# Designing a minibinder against Ribonuclease 3

The target is the RNase III domain of Ribonuclease 3 from Leptospira borgpetersenii serovar Hardjo-bovis.

Target sequence: FKKLSKKIGIKFSKIEYYNTAFIHSSYKNENPEILEDNERLEFLGDSVLGLVAARSLFQKYPKASEGELSRIKSKIVSTPILNSIAEKLNLGEYLLLGKGEKNSQGKGRRKIAANLFESLVGAIYLDRG

Starting binder: SIERILDEMEESVDEQERAARRELERERRAGRGGSSVARRAEAELAILRLLKMMIRFFKRQLQ

This is the structural model for those sequences.
């Protein structure tokens, strides 16, 4: 994780959160000794990103309607954007996938990469706060 | 326009980054670089940087 922690600019302190963040459910299904995959961290990370994005929009646009704010937020916090950032950070280098998932392409792969970014955000949140 | 909205959102993120960085520096100068306050500021900075990358990428998609 040393390269990744440098790219993000944070020391990974509680490494178990980051280890879990990179375990896809397909890998856990094939490895019964693995107790947890990244789905709960993804759930948490989605809320953390949503909060930070919403806070930024709320502060800058006091006159914008809720509908307008929501539309912009959904475009920024979207699977294509999350996937592109995950690729830029090379998050897939650390990902544990089951055999069947390793050959997936297109929509399924973009979703996995987007979820991986969210699970990383969840891990960062728990590690520092 | 959406591009102007994204520019202003990025400005808000920059402002929040500066605030978190100042807090982290205050803790480090006081010898409290490992405090819970310092750790939370580090996490805030990391998450804000990631959000800024997302905003910048979306802006490039519009060009």
């Amino acid at each position: 994780f040393k390269k990744l922690s440098k790219k993000i600019g944070i020391k990974f302190s509680k490494i178990e959160y980051y280890n879990t963040a990179f375990i896809h459910s397909s890998y856990k299904n094939e490895n019964p000794e693995i107790l947890e995959d990244n789905e709960r961290l993804e759930f948490l990370g989605d809320s953390v990103l949503g909060l930070v994005a919403a806070r930024s929009l709320f502060q800058k646009y006091p006159k914008a309607s809720e509908g307008e704010l929501s539309r912009i937020k959904s475009k920024i916090v979207s699977t294509p954007i999350l996937n592109s950032i995950a690729e830029k950070l090379n998050l897939g280098e650390y990902l544990l996938l089951g055999k069947g998932e390793k050959n997936s392409q297109g929509k399924g792969r973009r979703k996995i990469a987007a979820n991986l970014f969210e699970s990383l955000v969840g891990a960062i949140y728990l590690d520092r706060g | 326009s959406i591009e102007r909205i994204l520019d202003e959102m990025e400005e808000s993120v920059d402002e929040q980054e500066r605030a978190a960085r100042r807090e982290l520096e205050r803790e480090r100068r006081a010898g409290r670089g490992g405090s819970s306050v310092a750790r939370r500021a580090e996490a805030e900075l990391a998450i804000l940087r990631l959000l800024k990358m997302m905003i910048r990428f979306f802006k490039r998609q519009l060009q």

Nothing here has been measured in a laboratory: all structures and outcomes are computed predictions.

## 1. A43M

Problem: What happens when A43M lengthens a side chain in the starting binder's second helix?

Solution: The candidate is a poorer predicted binder. Neither design can be placed reliably on the target, so contacts offer no explanation. The start remains the running best.

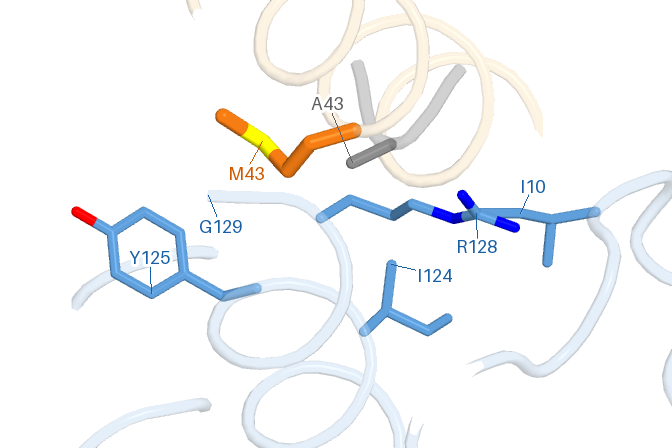
A43M, with the old side chain in gray, the new in orange, and target residues including Ile124, Tyr125 and Arg128 in blue. Here and below, any dashes link polar atoms that lie close in one sampled model; the discussion ignores those that don't recur across predictions.

## 2. S12A+R40W+R49K

Problem: How does S12A+R40W+R49K, spread over both helices, compare with the start?

Solution: It gives a poorer predicted binder and is dropped. It removes a hydroxyl, trades a charge for an aromatic ring and swaps one basic residue for another, but without a dependable pose the cause is unclear.

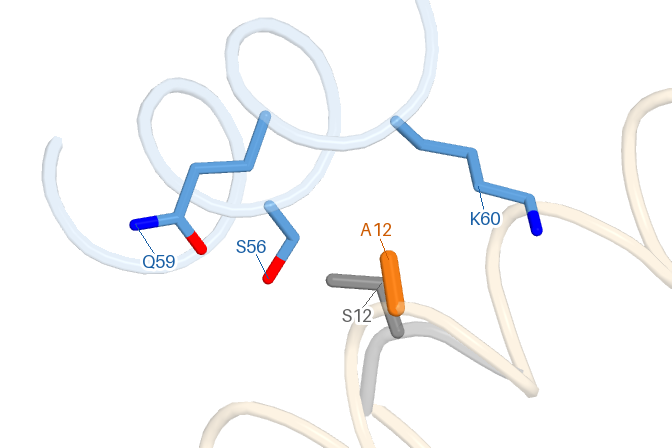
S12A beside target Ser56, Gln59 and Lys60.

## 3. L50Q

Problem: What does L50Q, a change from hydrophobic to polar in the second helix, do?

Solution: The result is a poorer predicted binder than the start. The pose is still uncertain, so no particular contact can be blamed.

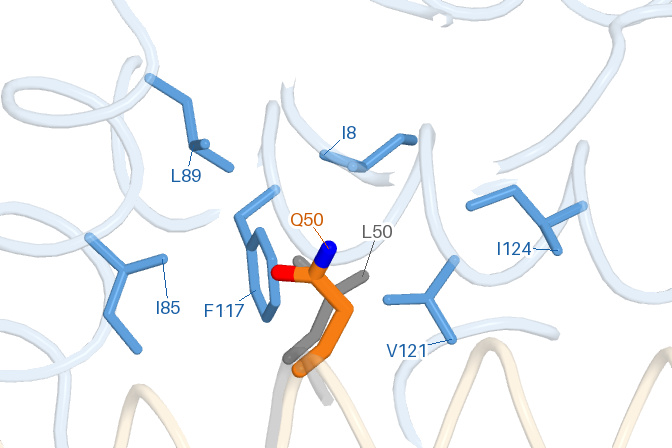
L50Q among target residues including Ile8, Phe117 and Val121.

## 4. E42D

Problem: Does E42D, which shortens an acidic side chain in the second helix, matter?

Solution: Yes, this is a poorer predicted binder, and the start stays in place. Aspartate generally suits helices less than glutamate, which may contribute, but there is no trustworthy interface to inspect.

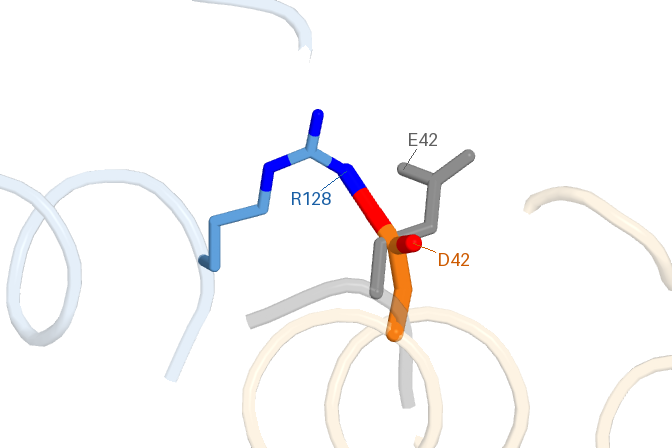
E42D with target Arg128.

## 5. E8A

Problem: What follows when E8A removes a charge from the first helix?

Solution: The candidate is a better predicted binder and becomes the running best. The binder now takes a well-defined position, with its Ala8 against target Lys60 and Tyr61. A small, helix-favoring side chain plausibly lets the helix settle close to the lysine's carbon chain and the tyrosine ring.

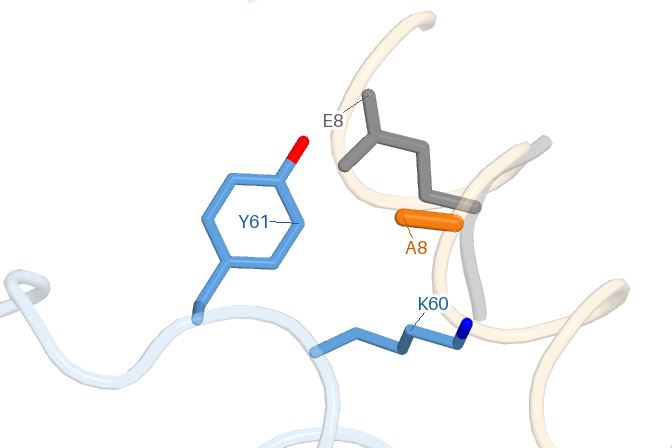
E8A beside target Lys60 and Tyr61.

## 6. L51Y

Problem: With E8A carried forward, how does L51Y in the second helix fare?

Solution: It makes a poorer predicted binder, so leucine stays. Both side chains lie against target Val52 and Ala53. Elsewhere, binder Gln16 reaches target Arg55 and binder Ile47 reaches target Tyr125, while binder Met53 leaves target Ile85. The bulkier ring may nudge the helices out of a better fit on this nonpolar surface.

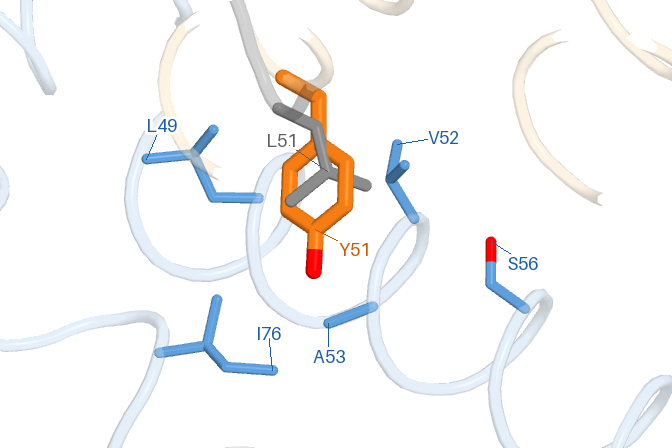
L51Y with target residues including Val52 and Ala53.

## 7. A8S

Problem: What is the effect of adding a hydroxyl to the first helix through A8S?

Solution: Serine yields a poorer predicted binder, and alanine is retained. Binder Ser8 still touches target Lys60 but loses target Tyr61, and binder Met54 parts from target Leu49. Since alanine outdoes both glutamate and serine, the position seems to prefer a side chain that is nonpolar as well as small.

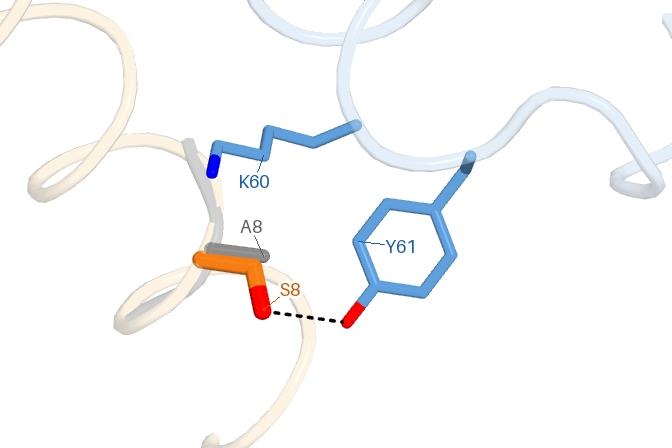
A8S next to target Lys60 and Tyr61.

## 8. M9A+E15D+F58R

Problem: How does the running best respond to M9A+E15D+F58R?

Solution: The candidate is a far poorer predicted binder and is discarded. Beforehand, in the binder's first helix, Met9 rests on target Ala53, Ser56 and Leu57, and Glu15 forms a salt bridge with target Lys60. In its second helix, Phe58 covers target Lys75, Ile76 and Ile81. Afterward no reliable pose remains, and this candidate cannot show which mutation is responsible.

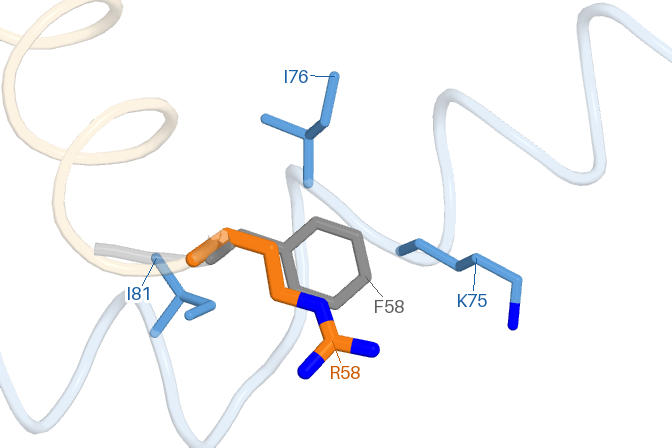
F58R with target Lys75, Ile76 and Ile81.

## 9. I2E

Problem: What comes of I2E, which puts an acid near the start of the first helix?

Solution: A better predicted binder emerges, and I2E joins E8A in the running best. Binder Glu2 keeps isoleucine's contact with target Ile72 and adds salt bridges to target Arg71 and Lys75. Binder Met54 also gains target Ile85. Glutamate probably suits this spot because its carbon stem can pack while its tip pairs with the basic neighbors.

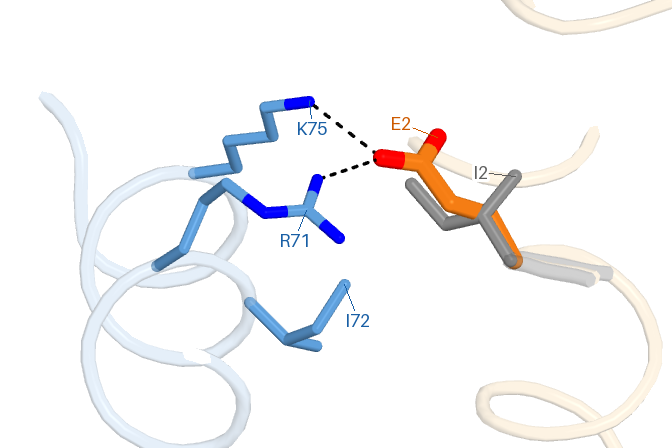
I2E beside target Arg71, Ile72 and Lys75.

## 10. S12T+Q16H+L51K

Problem: Where does S12T+Q16H+L51K leave the design?

Solution: It is a much poorer predicted binder and is not kept. In the running best, binder Ser12 touches target Ser56 and Lys60 and hydrogen-bonds to target Gln59, while binder Gln16 hydrogen-bonds to target Arg55 and Ser56. Binder Leu51 sits on target Val52 and Ala53. The candidate has no settled placement; disrupted hydrogen bonds or a charge on a nonpolar patch could each contribute.

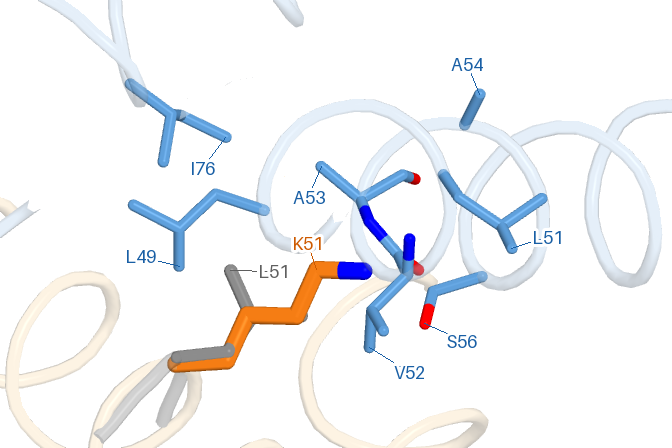
L51K, laid onto the earlier design's pose, with target residues including Val52, Ala53 and Ser56.

## 11. S12T+R39N+A43S

Problem: What does S12T+R39N+A43S do to the prediction?

Solution: This is a far poorer predicted binder, so the running best stands. Binder Thr12 keeps serine's packing but loses the hydrogen bond to target Gln59. Binder Glu11 and Glu15 let go of target Lys60, and binder Gln16 shifts a hydrogen bond from target Arg55 to Gln59. On the binder's second helix, positions 39 and 43 still touch target Arg128, with Asn39 adding a hydrogen bond. The disturbed first-helix network may explain the loss, though no mutation is isolated.

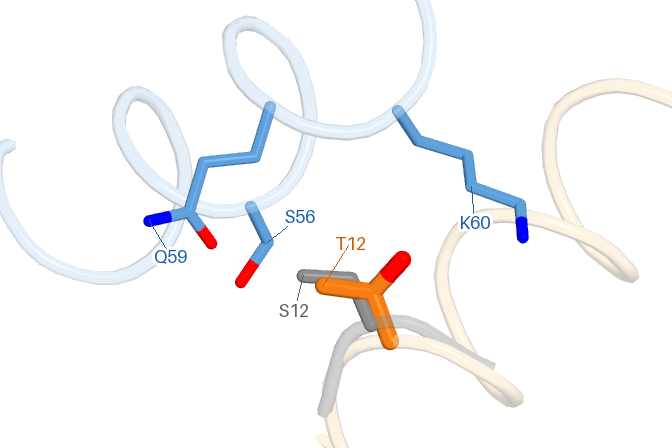
S12T with target Ser56, Gln59 and Lys60.

## 12. F58R

Problem: How does F58R, late in the second helix, behave as a single mutation?

Solution: It produces a better predicted binder and is carried forward. The contacts do not explain why. Binder Arg58 stays against target Lys75, bringing like charges together, and gives up phenylalanine's contact with target Ile81. Binder Glu2 also loses its salt bridge to target Arg71.

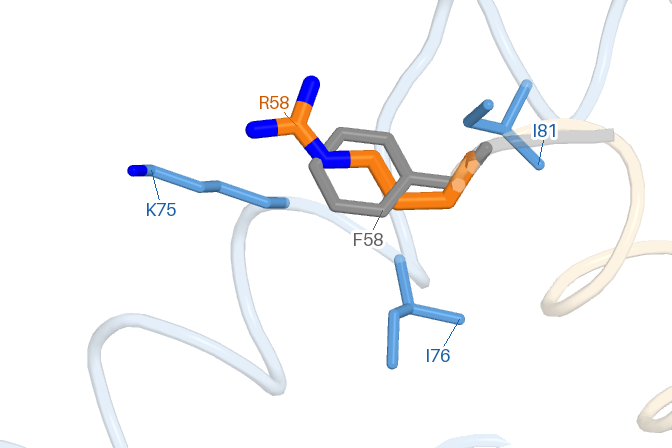
F58R beside target Lys75, Ile76 and Ile81.

## 13. M9A+E42A+M54L

Problem: What happens when M9A+E42A+M54L shortens side chains on both helices?

Solution: The candidate is a better predicted binder and takes over as the running best. Binder Ala9 keeps target Leu57 but sheds Ala53, Ser56 and Ile76. Binder position 42 only grazes target Ile10, before and after. Binder Leu54 holds target Leu49, Ile81, Leu82, Ile85 and Phe117, releasing Ile76 and Val77.

Along the binder's first helix, Glu2 regains target Arg71, Arg4 meets target Tyr61 and Ile5 meets target Ala64. Binder Leu6 leaves target Ile76, and binder Glu11 and Ser12 leave target Lys60. The helices may seat more comfortably, but credit belongs to the whole set. With M9A and F58R now both accommodated, E15D becomes the suspect in candidate 8, although the background differs.

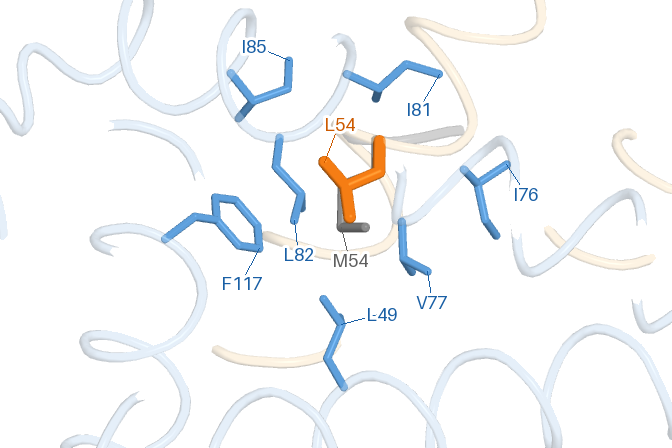
M54L among target residues including Leu49, Ile81, Leu82, Ile85 and Phe117.

## 14. F57K

Problem: What changes when F57K replaces a ring with a charged chain in the second helix?

Solution: Predicted binding is about the same, and the running best is unchanged. Binder Lys57 keeps target Ile81 and Ser84 but not Ile85. Target Ile76 gains binder Leu6, Leu54 and Ile55 while losing binder Arg58, and binder Arg4 and Ile5 lose target Tyr61 and Glu68, respectively. Lysine's carbon chain may partly stand in for the ring.

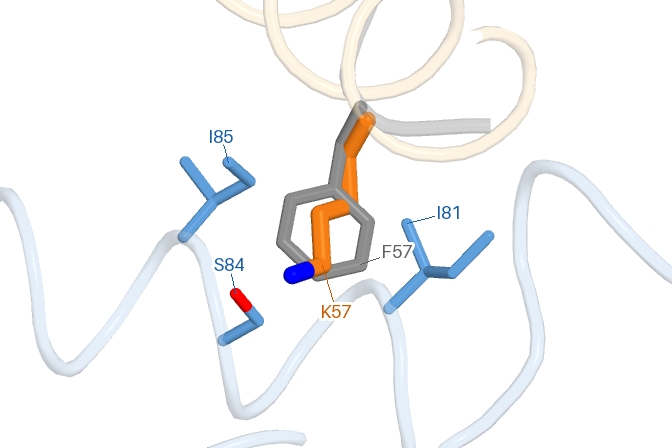
F57K with target Ile81, Ser84 and Ile85.

## 15. R4E

Problem: Does the charge reversal R4E in the first helix matter?

Solution: The candidate is a comparable predicted binder and is not adopted. Either side chain leans on target Tyr61, with glutamate adding a hydrogen bond, and binder Ser12 regains target Lys60. The sign of the charge appears unimportant here.

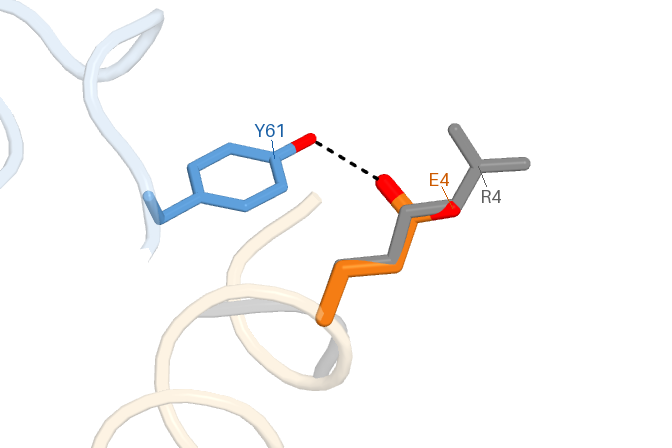
R4E beside target Tyr61.

## 16. E11A

Problem: What follows when E11A takes an acid off the first helix?

Solution: The predicted binder is neither clearly better nor poorer, so glutamate stays. Binder Glu11 has no consistent partner on the target, and alanine merely brushes target Lys60, which binder Ser12 also touches again. There seems to be little interaction to lose.

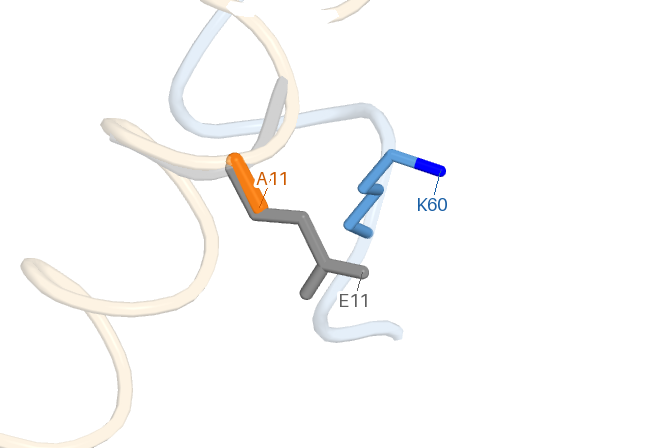
E11A near target Lys60.

## 17. E15Q+R40V+R58K

Problem: How does E15Q+R40V+R58K compare with the running best?

Solution: It is a far poorer predicted binder and is set aside. Before the change, binder Glu15 pairs with target Lys60, binder Arg40 lies against the like-charged target Arg128, and binder Arg58 touches target Lys75, Ile76 and Ile81. Afterward the binder cannot be placed with confidence. Losing the Glu15 salt bridge would fit candidate 8 too, but the other mutations may contribute.

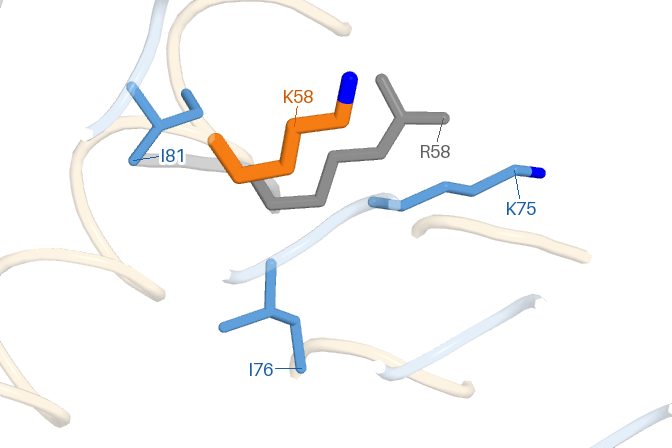
R58K with target Lys75, Ile76 and Ile81.

## 18. L54Y

Problem: What does an aromatic ring in the second helix, introduced by L54Y, do?

Solution: Tyrosine makes a much poorer predicted binder, and leucine remains. Binder Leu54 nestles among target Leu49, Ile81, Leu82, Ile85 and Phe117, whereas the candidate has no dependable pose. This hydrophobic pocket accepts methionine or leucine, so a rigid ring with a polar tip is probably too bulky or too costly to bury.

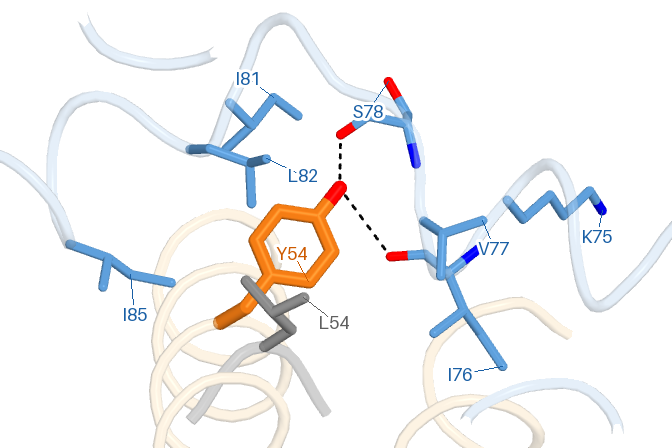
L54Y with target residues including Ile76, Ile81, Leu82 and Ile85.

## 19. S12T+L51H+L54V

Problem: How does S12T+L51H+L54V fare?

Solution: The candidate is a poorer predicted binder and is dropped. Binder Thr12 touches target Ser56 and Gln59 but lacks serine's hydrogen bond. Binder His51 keeps target Val52 and Ala53 and hydrogen-bonds to target Ser56, which loses its bond to binder Gln16. Binder Val54 gains target Ile76 but no longer reaches Leu49, Leu82 or Ile85, and binder Ile47 shifts from target Val52 to Val48 and Tyr125. An underfilled pocket and altered hydrogen bonds are both plausible causes.

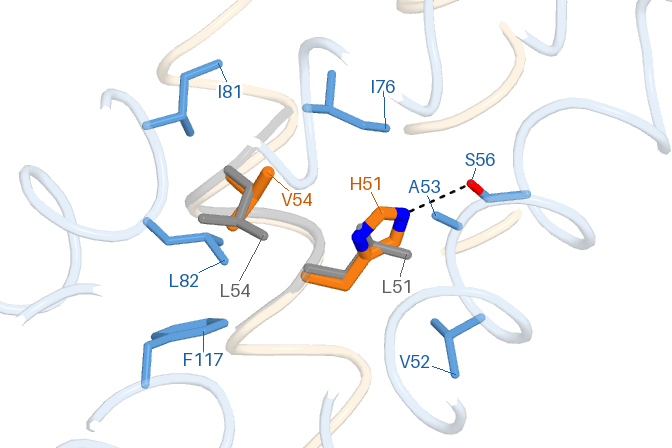
L54V and L51H with target residues including Val52, Ser56, Ile81 and Phe117.

## The overall best design

Candidate 13, carrying I2E+E8A+M9A+E42A+M54L+F58R, is the overall best. It is a far better predicted binder than the start and has a confidently modelled interface.

Final binder: SEERILDAAEESVDEQERAARRELERERRAGRGGSSVARRAAAELAILRLLKMLIRFRKRQLQ

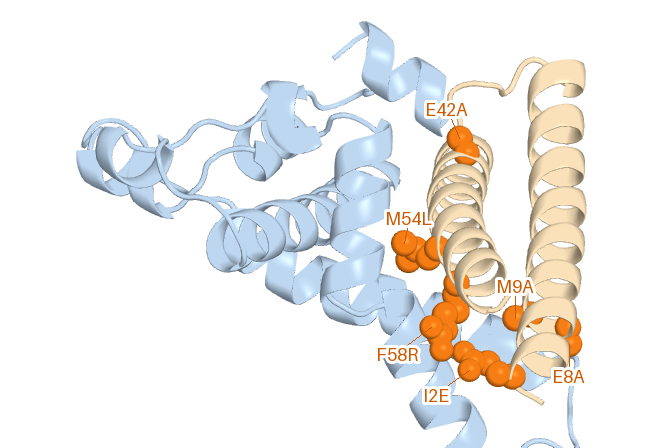
The final complex, with the target in pale blue, the binder in pale orange and side chains that differ from the start as orange spheres.

## What does this target want from a binder?

The predictions favor a second helix that lays aliphatic side chains on the target's hydrophobic face. Binder Leu54 fills the pocket around target Leu49, Leu82 and Phe117, and binder Leu51 covers target Val52 and Ala53. Binder Ile47, Leu50 and Met53 extend this surface, with Leu50 on target Ile8 and Phe117.

On the binder's first helix, they favor an acid at position 2 near target Arg71 and an alanine at position 8 against target Lys60. Binder Ser12, Glu15 and Gln16 form a polar network with target Gln59, Lys60, Arg55 and Ser56 that appears worth preserving, although these residues are only ever mutated alongside others. Binder Ala9, Ala42 and Leu54 are favored as a set, and Arg58 is favored over phenylalanine for reasons the contacts leave open. Binder positions 4, 11 and 57 tolerate the substitutions tried.

The predictions argue against tyrosine at binder position 51 and especially 54, against serine or glutamate at position 8 and, less certainly, against threonine at position 12 or shortening or neutralizing Glu15.